Biochemist: The target is a pyridoxamine 5'-phosphate oxidase-like protein from Actinomycetes.

Target sequence: MISLDTLALQRTVLLETRKRDGSWVATPVSIVADAGRAYFRSYDAAGKAKRLRNFPQVRVAPCTMRGRPTGPAVAGSARLLSDEEAAPVRRMLAAKHPVLHGRLVPALHRRKGWTTLHYELTLEPS

Starting antibody Fv: VH: QVQLVESGGGVVQPGGSLRLSCAASGFISSSDFMHWVRQVPGKGLEWVAIISLNNGNNYYADSVQGRFTISRDNSKKTLFLRMNSLRAEDTAVYYCAKDSLRTQGMDYWGQGTLVTVSS VL: DIQMTQSPSTLSASVGDRVTITCRASQGIDDYLAWYQQKPGKAPKLLIYKATSLQSGVPSRFSGSGSGTEFTLTITSLQPEDFATYYCQQYSSPPTFGQGTKVEIK

The two are predicted to dock like this:
Amino acid sequence: MISLDTLALQRTVLLETRKRDGSWVATPVSIVADAGRAYFRSYDAAGKAKRLRNFPQVRVAPCTMRGRPTGPAVAGSARLLSDEEAAPVRRMLAAKHPVLHGRLVPALHRRKGWTTLHYELTLEPS
Amino acid sequence: QVQLVESGGGVVQPGGSLRLSCAASGFISSSDFMHWVRQVPGKGLEWVAIISLNNGNNYYADSVQGRFTISRDNSKKTLFLRMNSLRAEDTAVYYCAKDSLRTQGMDYWGQGTLVTVSS
Amino acid sequence: DIQMTQSPSTLSASVGDRVTITCRASQGIDDYLAWYQQKPGKAPKLLIYKATSLQSGVPSRFSGSGSGTEFTLTITSLQPEDFATYYCQQYSSPPTFGQGTKVEIK
Repeated sequence: MISLDTLALQRTVLLETRKRDGSWVATPVSIVADAGRAYFRSYDAAGKAKRLRNFPQVRVAPCTMRGRPTGPAVAGSARLLSDEEAAPVRRMLAAKHPVLHGRLVPALHRRKGWTTLHYELTLEPS
Repeated sequence: QVQLVESGGGVVQPGGSLRLSCAASGFISSSDFMHWVRQVPGKGLEWVAIISLNNGNNYYADSVQGRFTISRDNSKKTLFLRMNSLRAEDTAVYYCAKDSLRTQGMDYWGQGTLVTVSS
Repeated sequence: DIQMTQSPSTLSASVGDRVTITCRASQGIDDYLAWYQQKPGKAPKLLIYKATSLQSGVPSRFSGSGSGTEFTLTITSLQPEDFATYYCQQYSSPPTFGQGTKVEIK
């Protein structure tokens, strides 16, 4: 089973979220880890946010930079962060990729009218 | 080992109501999902409803929407299906099933309980 | 809704035979497919999940393949206990099952 630390070495991981009707959707998300905790930011905030409000249960798999899975998924849960909690996560993502996450991704999300949401990822014990 | 046991089936007239129960024993995580699936004897399987044990959020097949209610009591490890306005086409064996995040499939099933809707 | 079509509807086979059952989805479902075995008078039993992953405790003579719209369940050496009805089920949308394939011994 892949560990949280190993998973968070990747820039992007494949996140499976469950639709209200019980079906699964796989989408890539940006991930960062700090002090034994993991966090991700959603690019498809509207769709993913709705699914995670309905069902916080997720699966996460390692993937290539283009999003192709490279290993088995592990079970976990996602908790939406408050604005206060999200601030340090935004900084960690910006530090990990200063131009992309610090400037380009937030600007793109504002231009497209997307709401940026951040989550804490907790993996189930094996 | 997880075991699921359904009860509450029986014969009921059209328009009637029944409540099915599914008692679980063994390890059930609050992160699990539970389903009701039905099968007309000698025929195939039809999914009925899903519920998240985490928060009780649920969804129904179109054929039962508005007539059936799925619920759970996590403290008693029990799943329920309240069936109202029953029709002849609701006659089936009703199974409860658990799916887990590891498999995404329904990895544990009960033995089923028969519901017969007949005048 | 995504319709699942199994073929054949019934097949007869001898112990030791290689058996292949096909399941087709009306739309792409990636690898969100499960296979179940159901014996008379019993509940279904999960065999394969995620199209190809073998469920714990299922004999290795069972295998699954496919993605997208076409999927196959294979039994490489049919045993007497394998006579049963087999169902595929997609979970890329509200769950739907194939109509079943009855495998008869002899």

Structural biologist: All structures and binding outcomes here are computed, not measured.

Biochemist: Numbering sequentially along each chain, with H: for heavy, L: for light and no prefix for the target, is H:Y59R/L:Y91V predicted to bind more strongly?

Structural biologist: No, more weakly. H:Tyr59 lies against Arg20 and Asp21, whereas arginine reaches only Arg20. L:Val91 keeps the backbone hydrogen bond to Trp24 but loses the tyrosine's packing there. Either loss could matter, and the starting sequence remains the working design.

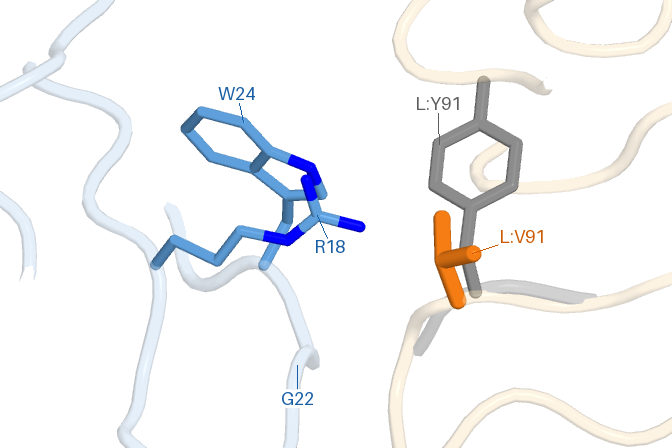
L:Y91V near target Arg18, Gly22 and Trp24, with the old side chain gray, the new one orange and target residues blue. In every panel, a dashed line is a polar contact in that particular model; the text follows the consensus of the predictions, so the two can differ.

Biochemist: Will the target be bound less tightly after H:Y59H?

Structural biologist: Yes, less tightly in the prediction, so we drop it. Histidine still touches Arg20 and Asp21, but H:Gln104 loses its hydrogen bond to Glu16 and L:Tyr91 its packing with Trp24. Perhaps the larger tyrosine ring seats the antibody better.

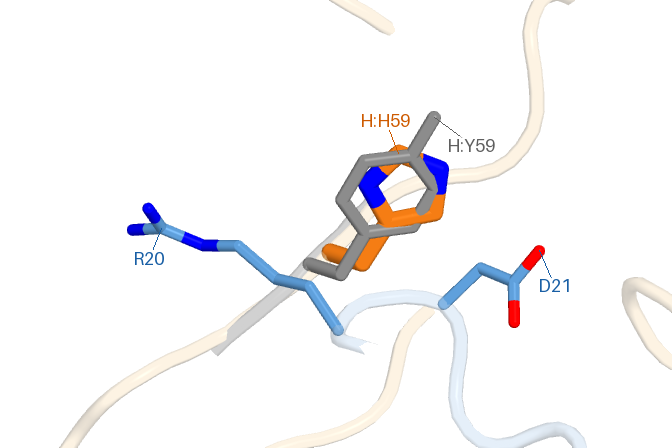
H:Y59H beside target Arg20 and Asp21.

Biochemist: Consider H:L101E/H:R102Q/L:P94Y. Does it raise, lower or preserve predicted binding?

Structural biologist: It lowers it sharply, leaving no reliable docking, and is discarded. In CDR-H3, H:Leu101 nestles among Trp24, Gln57 and Ala75, and both it and H:Arg102 make backbone hydrogen bonds to Arg59. L:Pro94 touches Asp21. Burying a carboxylate at the leucine site could be costly, but the replacements aren't separated.

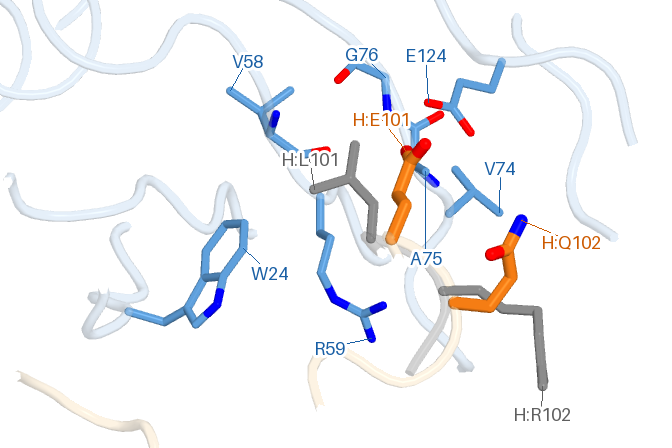
H:L101E/H:R102Q overlaid on the earlier pose, near target Trp24, Arg59 and Ala75.

Biochemist: Is the interaction likely to be reinforced by H:Q104L?

Structural biologist: No, likely left as is, so glutamine stays. Leucine gives up the hydrogen bond to Glu16 while still resting against Trp24 and Arg59. That bond appears dispensable.

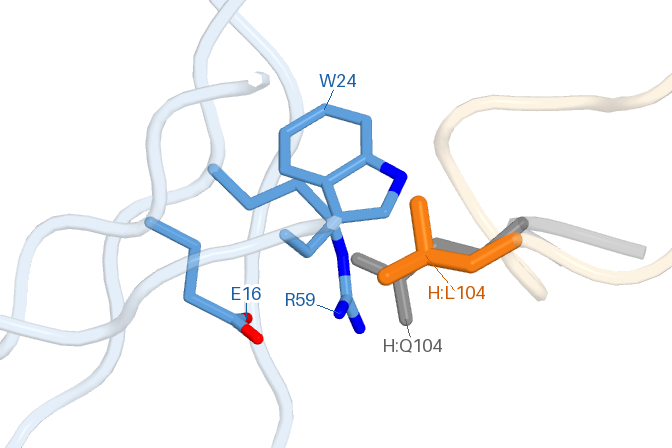
H:Q104L among target Glu16, Trp24 and Arg59.

Biochemist: What is the expected binding outcome of L:P94H?

Structural biologist: Probably greatly diminished binding, and we keep proline. It rests against Asp21 from CDR-L3, but with histidine the complex cannot be placed with confidence. Tyrosine here also belonged to a poorly docked variant, so I suspect there is little room for an aromatic ring.

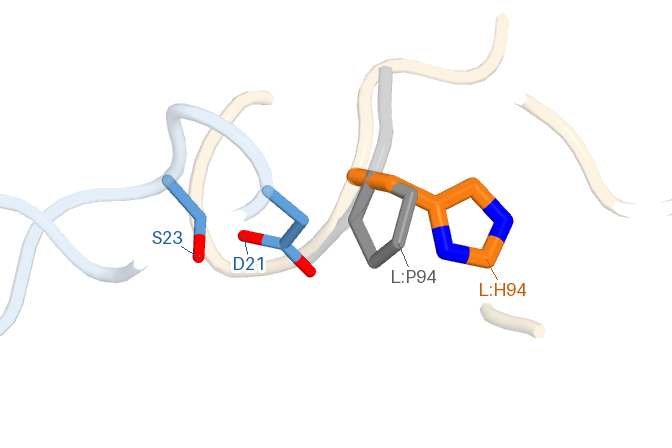
L:P94H near target Asp21 and Ser23.

Biochemist: Pick the word for predicted binding with H:S31F/H:I50L: stronger or weaker?

Structural biologist: Stronger, and this becomes the working design. H:Ser31, in CDR-H1, hydrogen-bonds to Glu124 and, through its backbone, Gln57. Phenylalanine trades those bonds for a broad face against Gly76, Ser77 and Glu124, while H:Ser29 picks up a bond to Glu124. H:Ile50 only grazes the target, but leucine meets Phe55. Added packing at either site may outweigh H:Asp32 approaching the like-charged Glu124 and L:Tyr91 losing its backbone bond to Trp24.

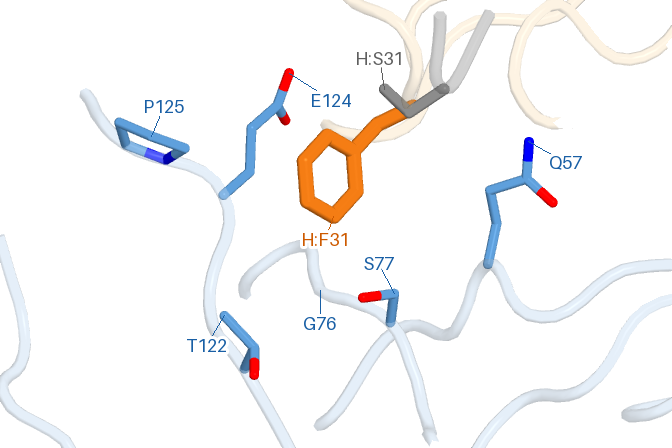
H:S31F near target Gln57, Gly76, Ser77 and Glu124.

Biochemist: Is the H:F31S/L:P94G variant a stronger binder?

Structural biologist: No, it is predicted to be weaker and isn't kept. Serine recovers its old hydrogen bonds, but the ring's packing goes, as does the H:Ser29 bond to Glu124. L:Gly94 swaps proline's contact with Asp21 for a backbone hydrogen bond. Losing the ring is a plausible cause, though this step doesn't isolate it.

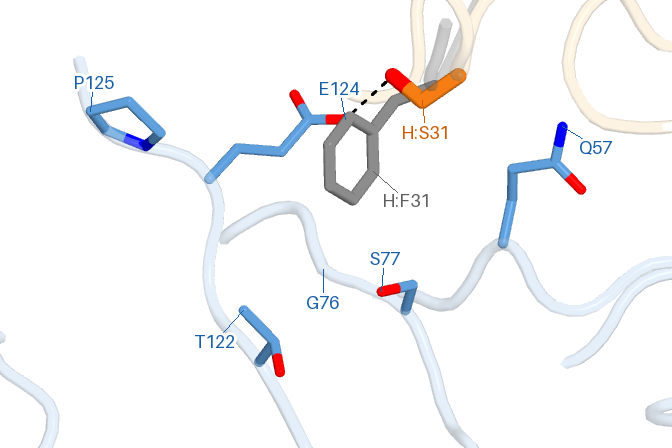
H:F31S near target Gln57, Gly76, Ser77 and Glu124.

Biochemist: Will the target be bound less tightly after H:N54W?

Structural biologist: No, more tightly by prediction, and tryptophan joins the working design. In CDR-H2, asparagine touches only Pro56, while the indole spans Pro56 and Ser77. H:Phe31 also gains a backbone bond to Gln57, and H:Arg102 engages Glu124. The large ring probably covers surface that asparagine leaves exposed.

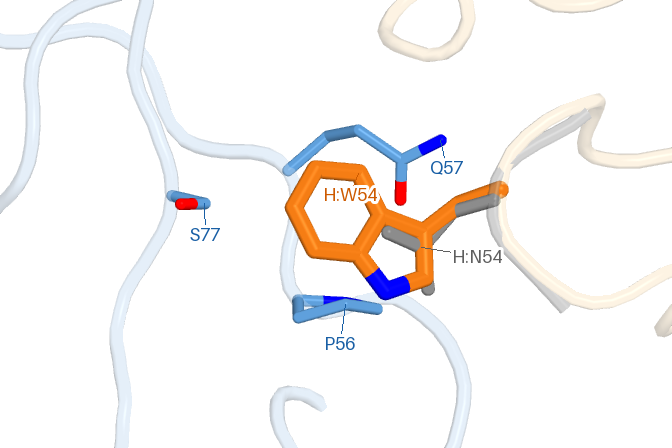
H:N54W beside target Pro56, Gln57 and Ser77.

Biochemist: Does H:Y59K raise, lower or preserve modelled binding?

Structural biologist: It lowers it greatly, so tyrosine stays. Lysine touches Asp21 but leaves Arg20. New contacts form elsewhere, yet H:Ser29 loses its bond to Glu124, and H:Phe31 its Gln57 bond and Gly76 contact. A positive charge near Asp21 seems a poor substitute for the ring.

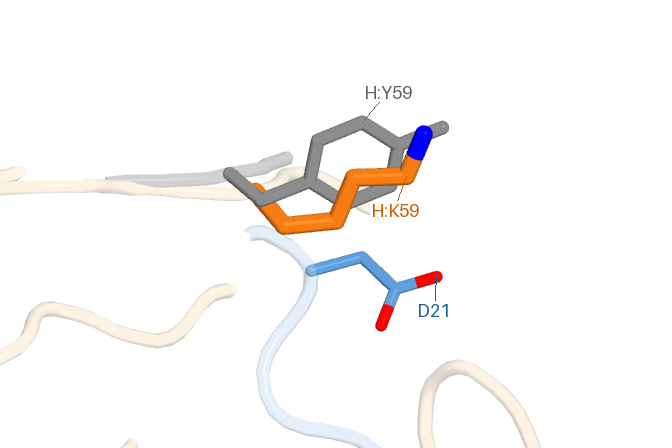
H:Y59K beside target Asp21, with the old binder overlaid on the new pose.

Biochemist: Is the interaction likely to be reinforced by H:F33Y/H:D99G?

Structural biologist: No, likely badly undermined, with no trustworthy binding mode, so neither is adopted. H:Phe33 fits against Arg18, Phe55 and Gln57, and H:Asp99 forms a salt bridge with Arg18. Glycine cannot make that bridge, and the added hydroxyl may crowd the ring's site. Either could be responsible.

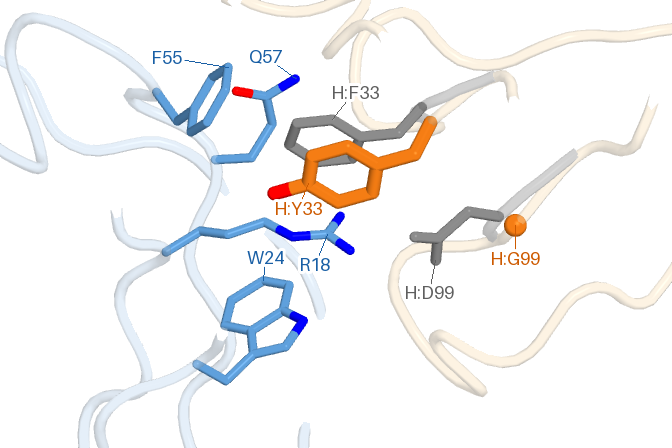
H:F33Y/H:D99G overlaid on the earlier pose, near target Arg18, Phe55 and Gln57.

Biochemist: What should we expect from H:N57R?

Structural biologist: Probably diminished binding, so asparagine remains. It hydrogen-bonds to both backbone and side chain of target Asn54 and lies against that residue and Phe55. Arginine keeps only the side-chain bond and brings its charge close to Arg20, which presumably repels it.

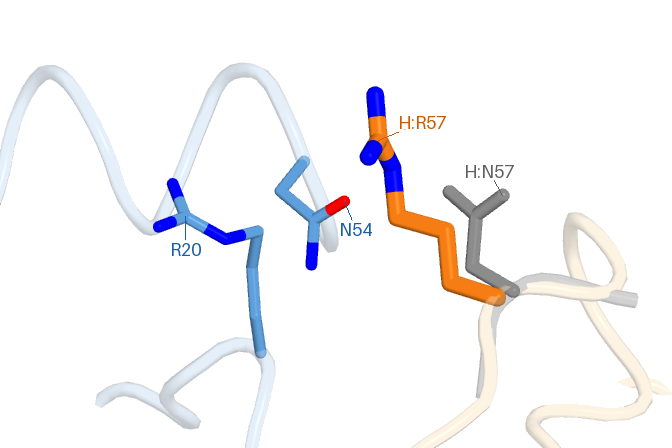
H:N57R near target Arg20 and Asn54, with the old binder overlaid on the new pose.

Biochemist: Stronger or weaker with L:Y32F?

Structural biologist: Neither; the predictions are about equal, and we retain tyrosine. Without the hydroxyl, this CDR-L1 ring loses Glu16 but stays on Trp24 and reaches Val25, while L:Tyr91 regains its backbone bond to Trp24. Again, a hydrogen bond to Glu16 looks expendable.

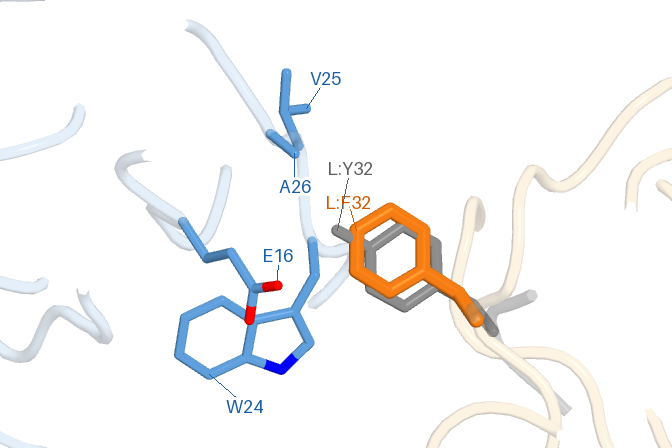
L:Y32F near target Glu16, Trp24 and Val25.

Biochemist: Is the H:R102H variant a stronger binder?

Structural biologist: No, weaker as modelled, and it is set aside. Arginine forms a salt bridge with Glu124 and hydrogen-bonds to the backbone of Glu124 and Pro125. Histidine keeps just the backbone bond to Arg59. Being shorter and mostly neutral, it may suit the target's acidic tail less well.

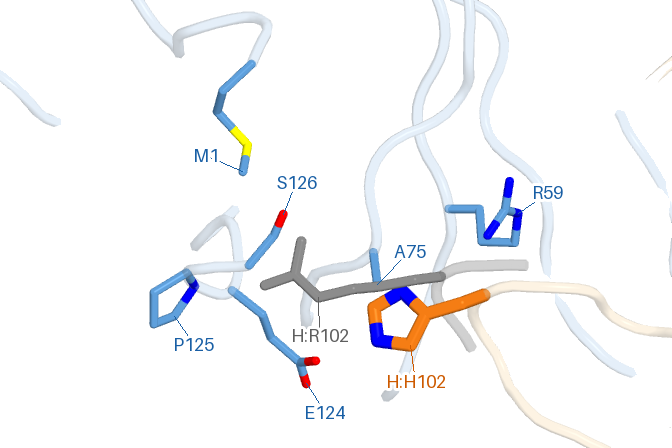
H:R102H near target Arg59, Glu124 and Pro125.

Biochemist: Will the target be bound less tightly after H:L101V/L:Y32L/L:P94N?

Structural biologist: Yes, far less tightly in the prediction, with no credible pose, so the working design stands. H:Leu101 and L:Tyr32 both contact Trp24, and shrinking both may leave it poorly covered. L:Asn94 also replaces the proline beside Asp21, so the cause is unresolved.

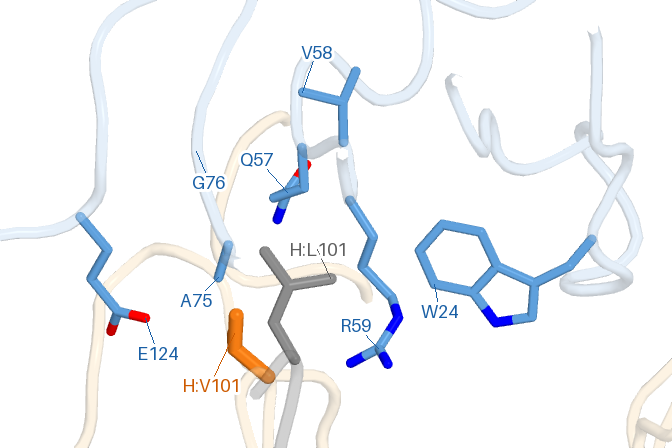
H:L101V overlaid on the earlier pose, near target Trp24, Gln57, Arg59 and Ala75.

Biochemist: Consider H:Q104P/L:P94G/L:P95A. Does it raise, lower or preserve predicted binding?

Structural biologist: It raises it, and all three enter the working design. H:Pro104 keeps glutamine's contact with Arg59 without the Glu16 bond. L:Gly94 makes a backbone hydrogen bond to Asp21, while L:Ala95, like the proline before it, has no lasting target contact. Backbone bonds also appear from L:Tyr91 to Trp24 and L:Ser92 to Lys19. Removing the prolines may let CDR-L3 settle against the target, but no replacement earns the credit alone, and L:P94G was earlier part of a variant predicted to be weaker.

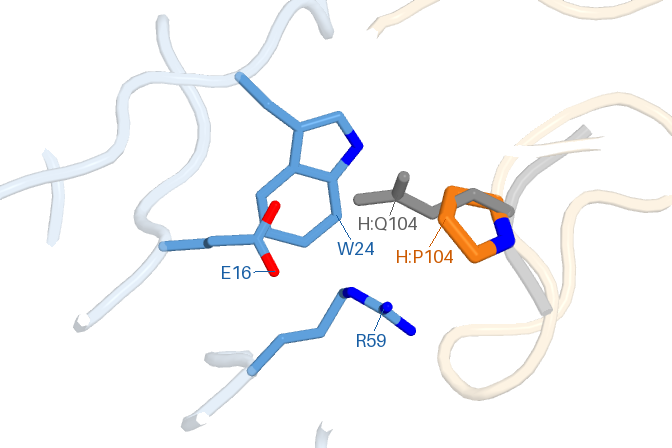
H:Q104P near target Glu16, Trp24 and Arg59.

Biochemist: Is the interaction likely to be reinforced by H:R102K?

Structural biologist: No, likely unchanged, so arginine stays. Lysine keeps the backbone bond to Arg59 but loses the direct contacts with Glu124. Histidine lost those too and fared worse, so contacts don't explain the difference. A positive charge nearby may be enough.

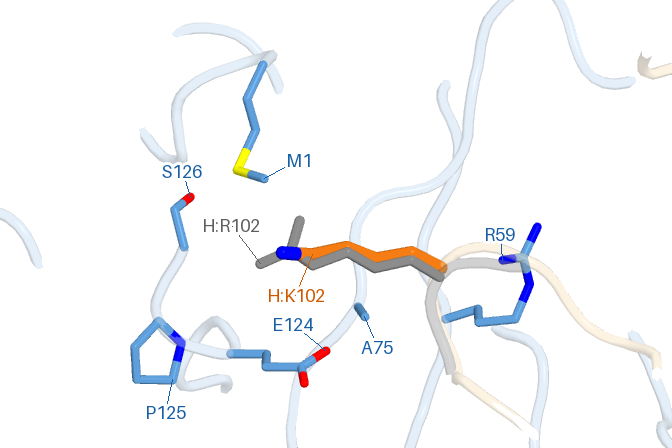
H:R102K near target Arg59 and Glu124.

Biochemist: What is the expected binding outcome of H:Y59L?

Structural biologist: Probably much diminished binding, and it isn't kept. Leucine touches Arg20 and Asp21 as tyrosine does and adds Phe55, while H:Phe31 loses its packing with Gln57. That hardly accounts for so large a drop, though every replacement tried here points to a preference for tyrosine.

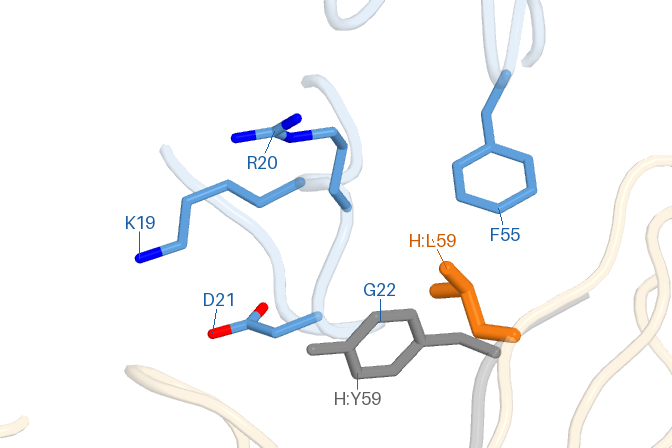
H:Y59L near target Arg20, Asp21 and Phe55.

Biochemist: Which design comes out best overall?

Structural biologist: The one carrying H:S31F/H:I50L/H:N54W/H:Q104P/L:P94G/L:P95A. It is predicted to bind far better than the start, with a confidently modelled interface.

Final sequence: VH: QVQLVESGGGVVQPGGSLRLSCAASGFISSFDFMHWVRQVPGKGLEWVALISLWNGNNYYADSVQGRFTISRDNSKKTLFLRMNSLRAEDTAVYYCAKDSLRTPGMDYWGQGTLVTVSS VL: DIQMTQSPSTLSASVGDRVTITCRASQGIDDYLAWYQQKPGKAPKLLIYKATSLQSGVPSRFSGSGSGTEFTLTITSLQPEDFATYYCQQYSSGATFGQGTKVEIK

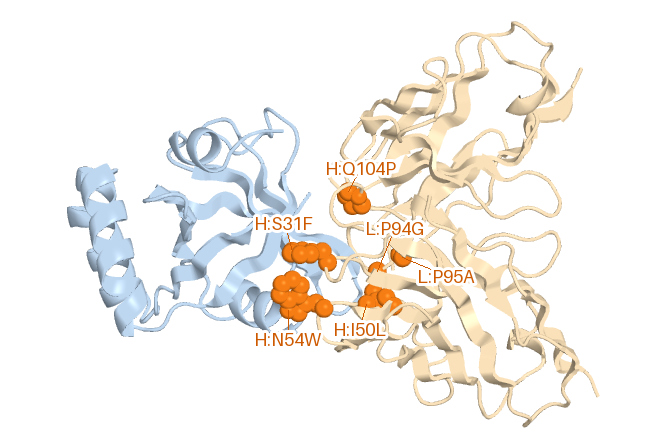
The final complex, with the target pale blue, the binder pale orange and side chains that differ from the start as orange spheres.

Biochemist: What does this target want from a binder?

Structural biologist: The predictions favor large aromatics at H:31 and H:54, covering Pro56, Gly76 and Ser77, and tyrosine at H:59 against Arg20 and Asp21. They favor asparagine at H:57 for target Asn54, a positive side chain at H:102 near Glu124, and a CDR-L3 with glycine at L:94 whose backbone bonds to Lys19, Asp21 and Trp24.

The best model also has H:Phe33 and H:Leu50 against Phe55, H:Asp99 paired with Arg18, and H:Leu101, L:Tyr32 and L:Tyr91 around Trp24, although most of these were changed only in combination. Hydrogen bonds to Glu16 from H:104 or L:32 seem individually optional. The predictions argue against replacing H:Tyr59, putting arginine at H:57 near Arg20, histidine at H:102, or an aromatic ring at L:94.